Minibinder design against the phosphatase KdsC

The target was 3-deoxy-D-manno-octulosonate 8-phosphate phosphatase KdsC, from Gammaproteobacteria.

Target sequence: MINKIRDIKLIGFDVDGVFTDGKIYISEEGKESKVFHTQDGQGIRQLIDHGIKILVISGRDSTATKKRMQELGITDFFLGCREKKPIFQKKVSEYNFTLSDCAFVGDDMSDKDILEIVGFPIAVSNARESIKKICAYTTKNSGGNGAIREITDLIINQK

Starting binder sequence: GSSSGSLSLEEIEARAKKQYNDKIEELKKEGFDPEKKDLSELSEEQKRRYQRIMIIYEFLKESLQ

In silico complex, binder last:
């Protein structure tokens, strides 16, 4: 009945506003840049080391994001997605997990339908108020500023 | 204050405790006290909210004596 943090087997993440602060730097030549936080990267590596599956889903198709996911060793990432929930549910099913085995970290309305169904829904501090209200935990650190490391510390420390 | 760059486990626990207490009070204002654990009175939506609250409670229970 009661979900336990130590039983989480998969954590899903949005990118913009979660891995990043939500800003996108666009040059006059149309190149996009993003800023990622190094402590978040260490937190991701700790998840991998503990055998926790990572799923990244973004509505934006960004080369910077792709390079960051590859650098961190994240293999399950999906960019340019119009709807996130079908992809999330498909991957959860492929692993033979239930939704109660899953956490998801989001910040905005595009994450709402996943956050409503997972066992451990998490909002970053910069999330919209309506998103925070449906989540079990809201971080102190904002997206791109250590929010992911705060979450991974919370989850890993349960071991 | 001065930035330390990261949250300690103690700070995360304190934050989780405040959020747990706030959510419990919100449920009580809606007409039920989930700390009594009478689950037969809860709707499915209220059970889901209760489960989300209890995941944080279980974390706090293991960290506190």
């Amino acid at each position: 009945m009661i979900n336990k943090i130590r039983d989480i087997k998969l954590i899903g993440f949005d990118v913009d506003g979660v891995f990043t602060d939500g800003k996108i730097y666009i040059s006059e030549e149309g190149k996009e840049s993003k800023v990622f936080h190094t402590q978040d990267g260490q937190g991701i590596r700790q998840l991998i080391d503990h055998g926790i599956k990572i799923l990244v889903i973004s509505g934006r198709d960004s080369t910077a994001t792709k390079k960051r996911m590859q650098e961190l060793g994240i293999t399950d990432f999906f960019l340019g997605c119009r709807e996130k929930k079908p992809i999330f549910q498909k991957k959860v099913s492929e692993y033979n997990f239930t939704l109660s085995d899953c956490a998801f970290v989001g910040d905005d309305m595009s994450d709402k339908d996943i956050l409503e169904i997972v066992g451990f829904p998490i909002a970053v501090s910069n999330a919209r108020e309506s998103i925070k209200k449906i989540c079990a935990y809201t971080t102190k650190n904002s997206g791109g500023n250590g929010a992911i490391r705060e979450i991974t510390d919370l989850i890993i420390n349960q071991k | 204050g001065s930035s330390s760059g990261s949250l300690s486990l103690e700070e995360i626990e304190a934050r989780a405790k405040k959020q747990y207490n706030d959510k419990i009070e919100e449920l009580k204002k809606e007409g039920f006290d989930p700390e009594k654990k009478d689950l037969s009175e809860l709707s499915e939506e209220q059970k889901r909210r209760y489960q989300r609250i209890m995941i944080i409670y279980e974390f706090l229970k293991e960290s506190l004596q």

Nothing here was measured; every structure and every effect on binding is a prediction.

Trial 1. Lys23 to Leu was predicted to bind far less strongly than the template (the best design so far, here the starting one). In binder helix 1, Lys23 had hydrogen-bonded to the backbone of target Cys135 and rested against Ala136. Leucine has no side-chain donor for that bond, which may be why the variant could not be reliably placed on the target.

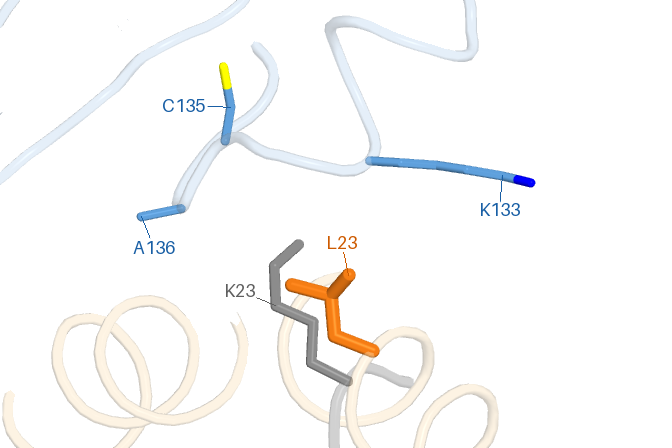
Lys23 to Leu beside target Lys133, Cys135 and Ala136, with the old side chain in gray, the new one in orange and target residues in blue. These views use one predicted model apiece and draw its polar contacts as dashes; the description keeps to bonds found in a majority of the models.

Trial 2. Relative to the template, Ile12 to Tyr seemed to disfavor the modelled complex. Ile12, in helix 1, had lain against target Glu150 and Leu154, whereas the tyrosine met Tyr137 and Leu154. The binder shifted, its Leu9 leaving target Asn157 while its Glu58 and Glu62 reached target Ile2 and Lys4. The ring was probably too bulky for the original fit.

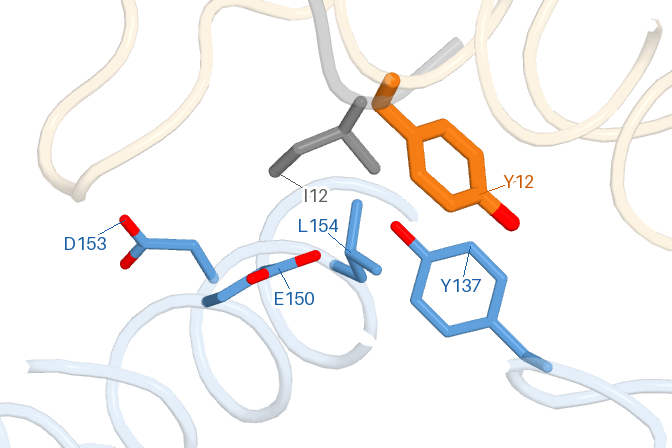
Ile12 to Tyr with target Tyr137, Glu150, Asp153 and Leu154.

Trial 3. With Glu26 to Trp, computed affinity was on par with the template's. Glu26, in helix 1, had only grazed target Lys133, and the tryptophan lay fully against it. Binder Glu62 gained a salt bridge to target Lys4, while binder Arg52 lost its hydrogen bond to the backbone of target Leu115. The gains and losses may have cancelled, and the swap was not kept.

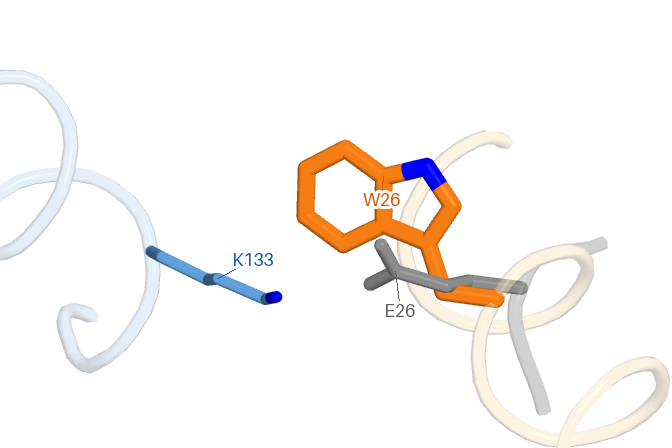
Glu26 to Trp with target Lys133.

Trial 4. A variant combining Gln51 to Glu and Ile53 to Ala was predicted to bind more strongly than the template, and replaced it. Both positions were in helix 2, where residue 51 only brushed target Met1 and residue 53 made no lasting contact, before or after. Elsewhere, binder Lys23 gained a hydrogen bond to the backbone of target Ala136, and binder Arg52 traded side-on contact with target Glu116 for Ala136. The benefit was presumably indirect, and neither swap could be credited alone.

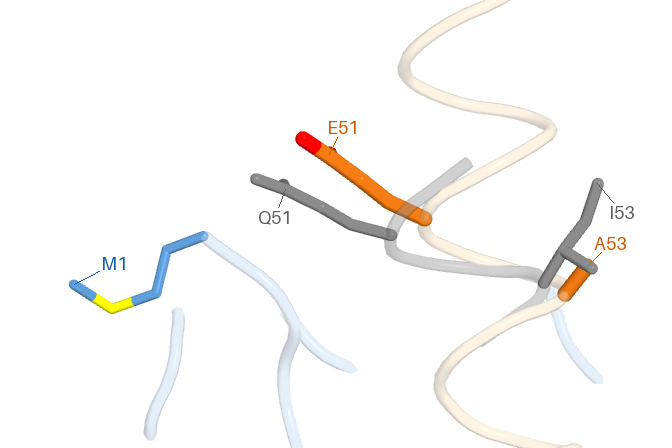
Gln51 to Glu and Ile53 to Ala with target Met1.

Trial 5. Ile55 to Asn seemed to strongly disfavor the predicted complex relative to the template. In helix 2, Ile55 had nestled against target Ile5 and Phe120; the asparagine kept Phe120 but met Ile2 instead of Ile5. Binder Lys23 and Arg52 also lost the links to target Ala136 they had just gained. A polar amide was likely a poor partner for these hydrophobic side chains.

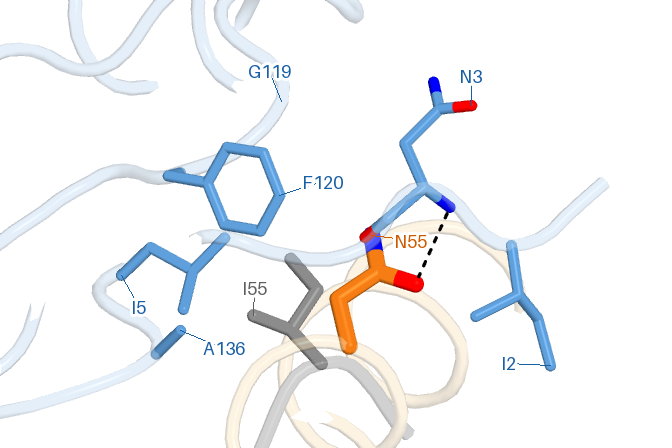
Ile55 to Asn with target Ile2, Asn3, Ile5, Gly119, Phe120 and Ala136.

Trial 6. For Glu62 to Tyr, modelled affinity was about level with the template's, and the swap was dropped. Glu62, late in helix 2, had no persistent partner in the template. The tyrosine reached target Gln158, but binder Ile55 lost touch with target Ile5. As in trial 3, a new aromatic contact brought no evident net gain.

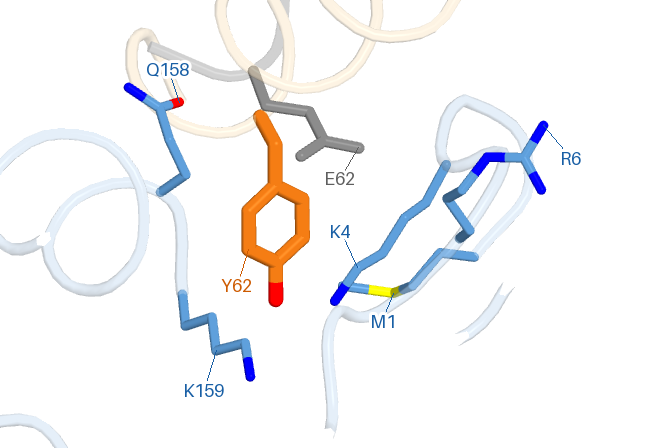
Glu62 to Tyr with target Met1, Lys4, Arg6, Gln158 and Lys159.

Trial 7. The Gln19 to Lys variant was expected to bind much more weakly than the template. Gln19, in helix 1, had leaned on target Tyr137 and hydrogen-bonded to the backbone of Thr138. No dependable binding arrangement emerged with lysine. A neutral amide can both donate and accept hydrogen bonds, and a longer, charged side chain that only donates was probably no substitute.

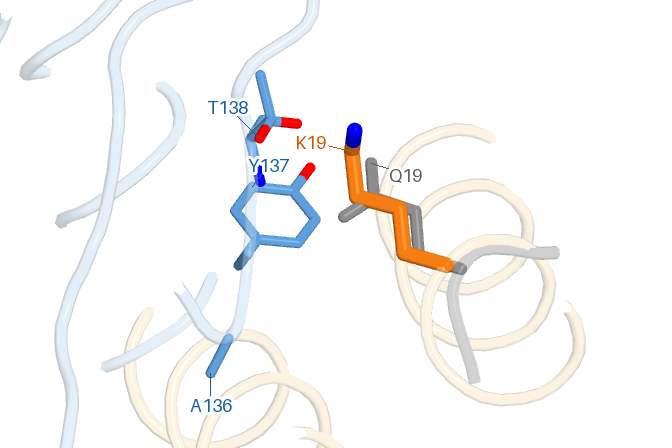
Gln19 to Lys, with the variant overlaid on the earlier design's pose, beside target Ala136, Tyr137 and Thr138.

Trial 8. Compared with the template, Ala16 to Asn was predicted to disfavor complex formation heavily. Ala16 had set its methyl group against target Tyr137, one turn of helix 1 from Gln19. The variant's position on the target was left uncertain. A larger, polar side chain may have kept the helix from lying close to that ring.

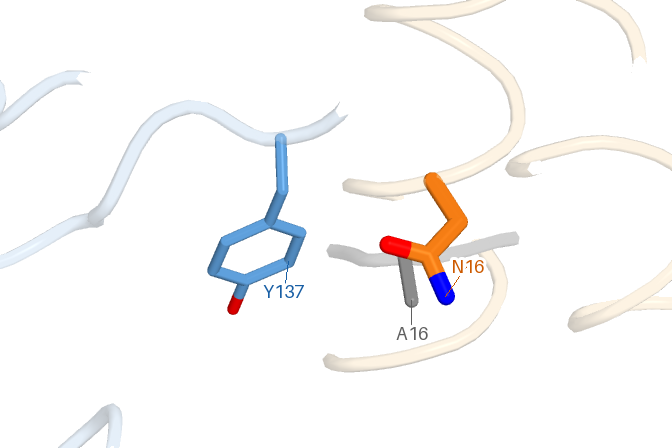
Ala16 to Asn with target Tyr137.

Trial 9. With Ile56 to Phe, computed affinity declined relative to the template. Ile56, in helix 2, had touched target Ala136, while the phenylalanine reached Ile5, Tyr137 and Leu154. However, binder Lys23 lost its hold on target Ala136, hydrogen bond included, and binder Ile55 parted from target Ile5. The rigid ring seemed to win its contacts at its neighbors' expense.

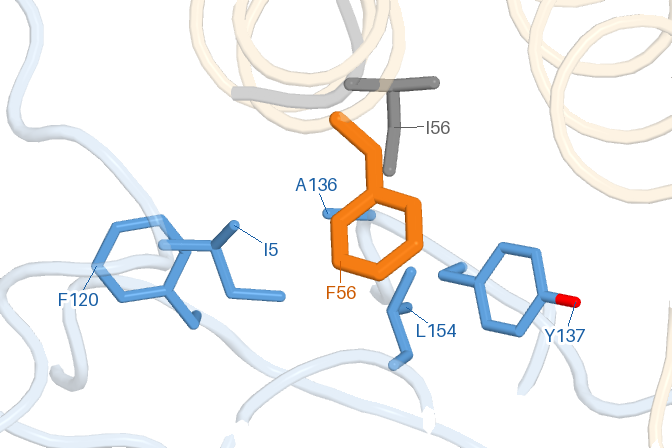
Ile56 to Phe with target Ile5, Phe120, Ala136, Tyr137 and Leu154.

Trial 10. Gln19 to Lys together with Ile55 to Tyr was predicted to bind far less strongly than the template. The binder moved, and Lys19 bonded to the backbone of target Lys132 instead of Thr138. Tyr55 gave up target Ile5 and Phe120 to lie against Gly119 and bond to its backbone. Since Lys19 alone had already fared very poorly, the tyrosine's own effect could not be judged, beyond its failure to rescue the variant.

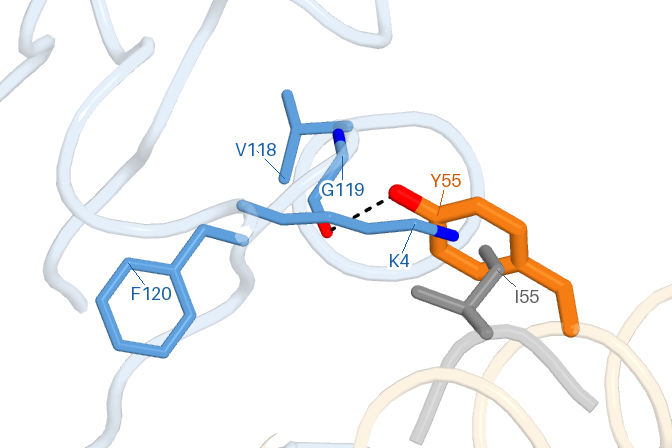
Ile55 to Tyr, with the old binder overlaid on the new pose, beside target Lys4, Val118, Gly119 and Phe120.

Trial 11. Relative to the template, Gln19 to Arg seemed to greatly disfavor the modelled complex. Where glutamine had engaged target Tyr137 and the Thr138 backbone, arginine left the binder without a trustworthy placement. Arginine is rich in hydrogen-bond donors but, like lysine, long and positive. The site therefore appeared to need something closer to glutamine's reach and neutrality.

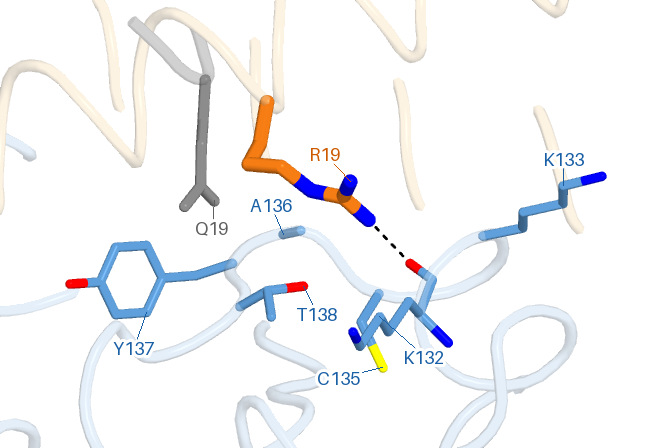
Gln19 to Arg with target Lys132, Lys133, Cys135, Ala136, Tyr137 and Thr138.

Trial 12. For Ile55 to Leu, predicted affinity fell below the template's. Like the asparagine in trial 5, the leucine stayed on target Phe120 and exchanged Ile5 for Ile2. The penalty was smaller this time, which suggested that hydrophobicity met part of the need here and that isoleucine's beta-branched shape added to the fit.

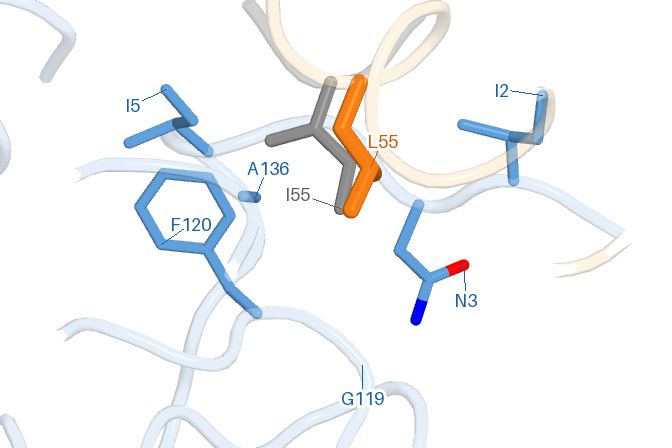
Ile55 to Leu with target Ile2, Asn3, Ile5, Gly119, Phe120 and Ala136.

Trial 13. The Leu9 to Glu variant was predicted to bind more strongly than the template, and was carried forward. Early in helix 1, both residues lay against target Asn157, a polar neighbor that may suit glutamate better. The binder shifted, so that its Arg15 formed a salt bridge with target Glu150 and its Tyr20 met target Phe120 and Tyr137. Binder Lys23 and Arg52 lost hydrogen bonds to the backbones of target Ala136 and Ile134, respectively, so the contacts gave no single explanation.

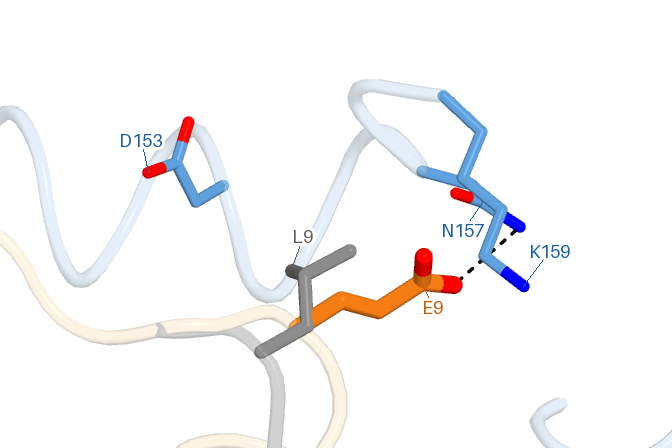
Leu9 to Glu with target Asp153, Asn157 and Lys159.

Trial 14. Ala16 to Val seemed to strongly disfavor the computed complex relative to the template. The valine still touched target Tyr137, but the binder was displaced: its Tyr20 left target Phe120 and Tyr137, and its Leu7 left target Lys140. New contacts by binder Arg52 did not appear to compensate. With both a polar and a nonpolar replacement faring so poorly, size was the likely limit at position 16.

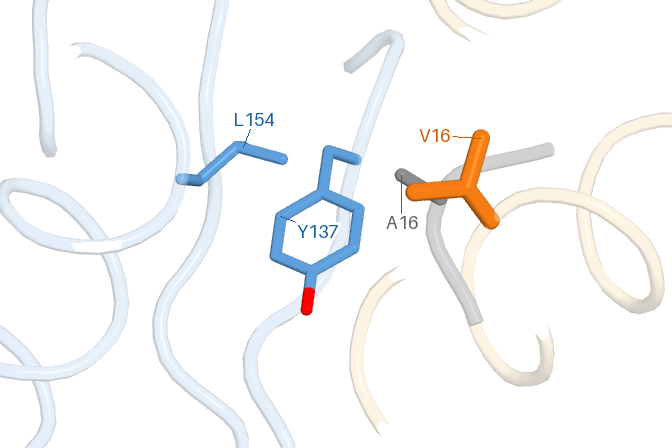
Ala16 to Val with target Tyr137 and Leu154.

Trial 15. With Ile56 to Leu, modelled affinity improved over the template, and the swap was kept. The isoleucine had by now been resting on target Pro121, whereas the leucine settled against Ala136 and Tyr137. The binder shifted again, restoring the Lys23 and Arg52 hydrogen bonds lost in trial 13, though its Arg15 salt bridge and its Ala16 contact with target Tyr137 disappeared. Leucine seemed able to reach Tyr137 without the crowding suspected for phenylalanine.

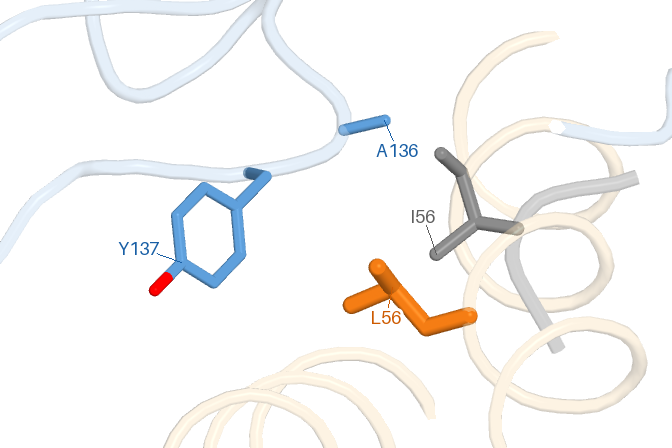
Ile56 to Leu, with the old binder overlaid on the new pose, beside target Ala136 and Tyr137.

Trial 16. The Arg15 to Lys variant was expected to bind far less strongly than the template. In helix 1, Arg15 had stretched along target Tyr137, Thr139 and Lys140 and hydrogen-bonded to the backbones of Thr138 and Thr139. Lysine kept only the Lys140 contact, and binder Ser63 lost its hydrogen bond to target Gln158. Because the charge was unchanged, the flat guanidinium group and its several donors were probably what mattered.

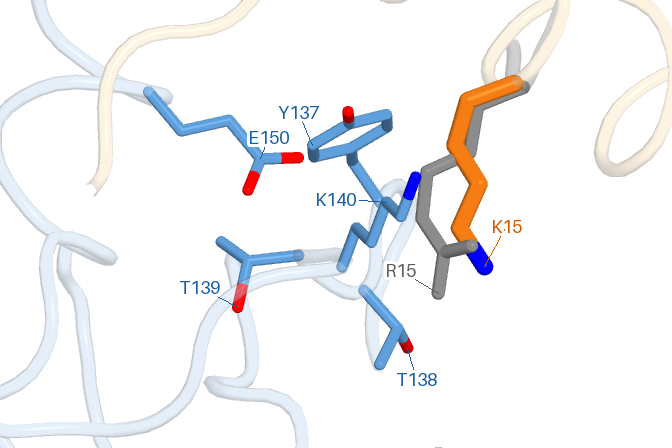
Arg15 to Lys with target Tyr137, Thr138, Thr139, Lys140 and Glu150.

The best design came from trial 15 and carried Leu9 to Glu, Gln51 to Glu, Ile53 to Ala and Ile56 to Leu. It was predicted to bind far better than the starting design, with a confidently modelled interface.

Final binder sequence: GSSSGSLSEEEIEARAKKQYNDKIEELKKEGFDPEKKDLSELSEEQKRRYERAMILYEFLKESLQ

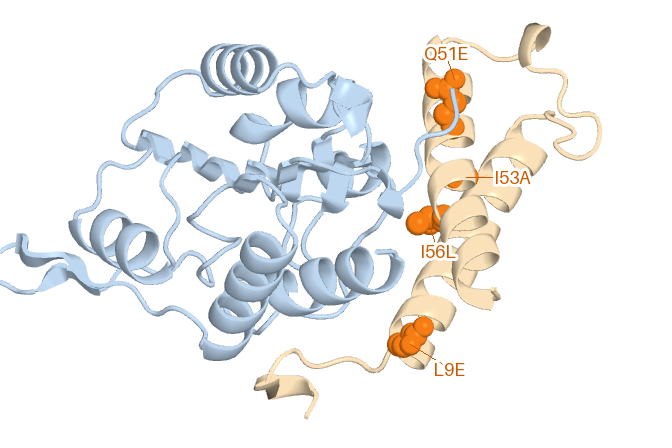
The whole final complex, with the target in pale blue, the binder in pale orange and the side chains that differ from the start as orange spheres.

The predictions favored a binder that hydrogen-bonded to the backbone of the target loop from Cys135 to Thr139, using Arg15, Gln19 and Lys23 of helix 1, with a small Ala16 among them. In helix 2, binder Arg52 bonded to the backbones of target Leu115, Glu116 and Ile134, although it was never swapped. The hydrophobic contacts favored aliphatic side chains: binder Ile12 on target Leu154, Ile55 on target Ile5 and Phe120, and Leu56 on target Ala136 and Tyr137. Binder Phe59, also untested, covered target Ile5, Leu154 and Gln158.

The predictions argued against lysine at binder position 15, long positive residues at 19, loss of the donor at 23, extra bulk at 16, aromatic rings at 12 or 56, and a polar residue or even leucine at 55. Aromatics at 26 and 62 made little difference. The modelled gains came instead from glutamate at 9, leucine at 56, and Glu51 paired with Ala53.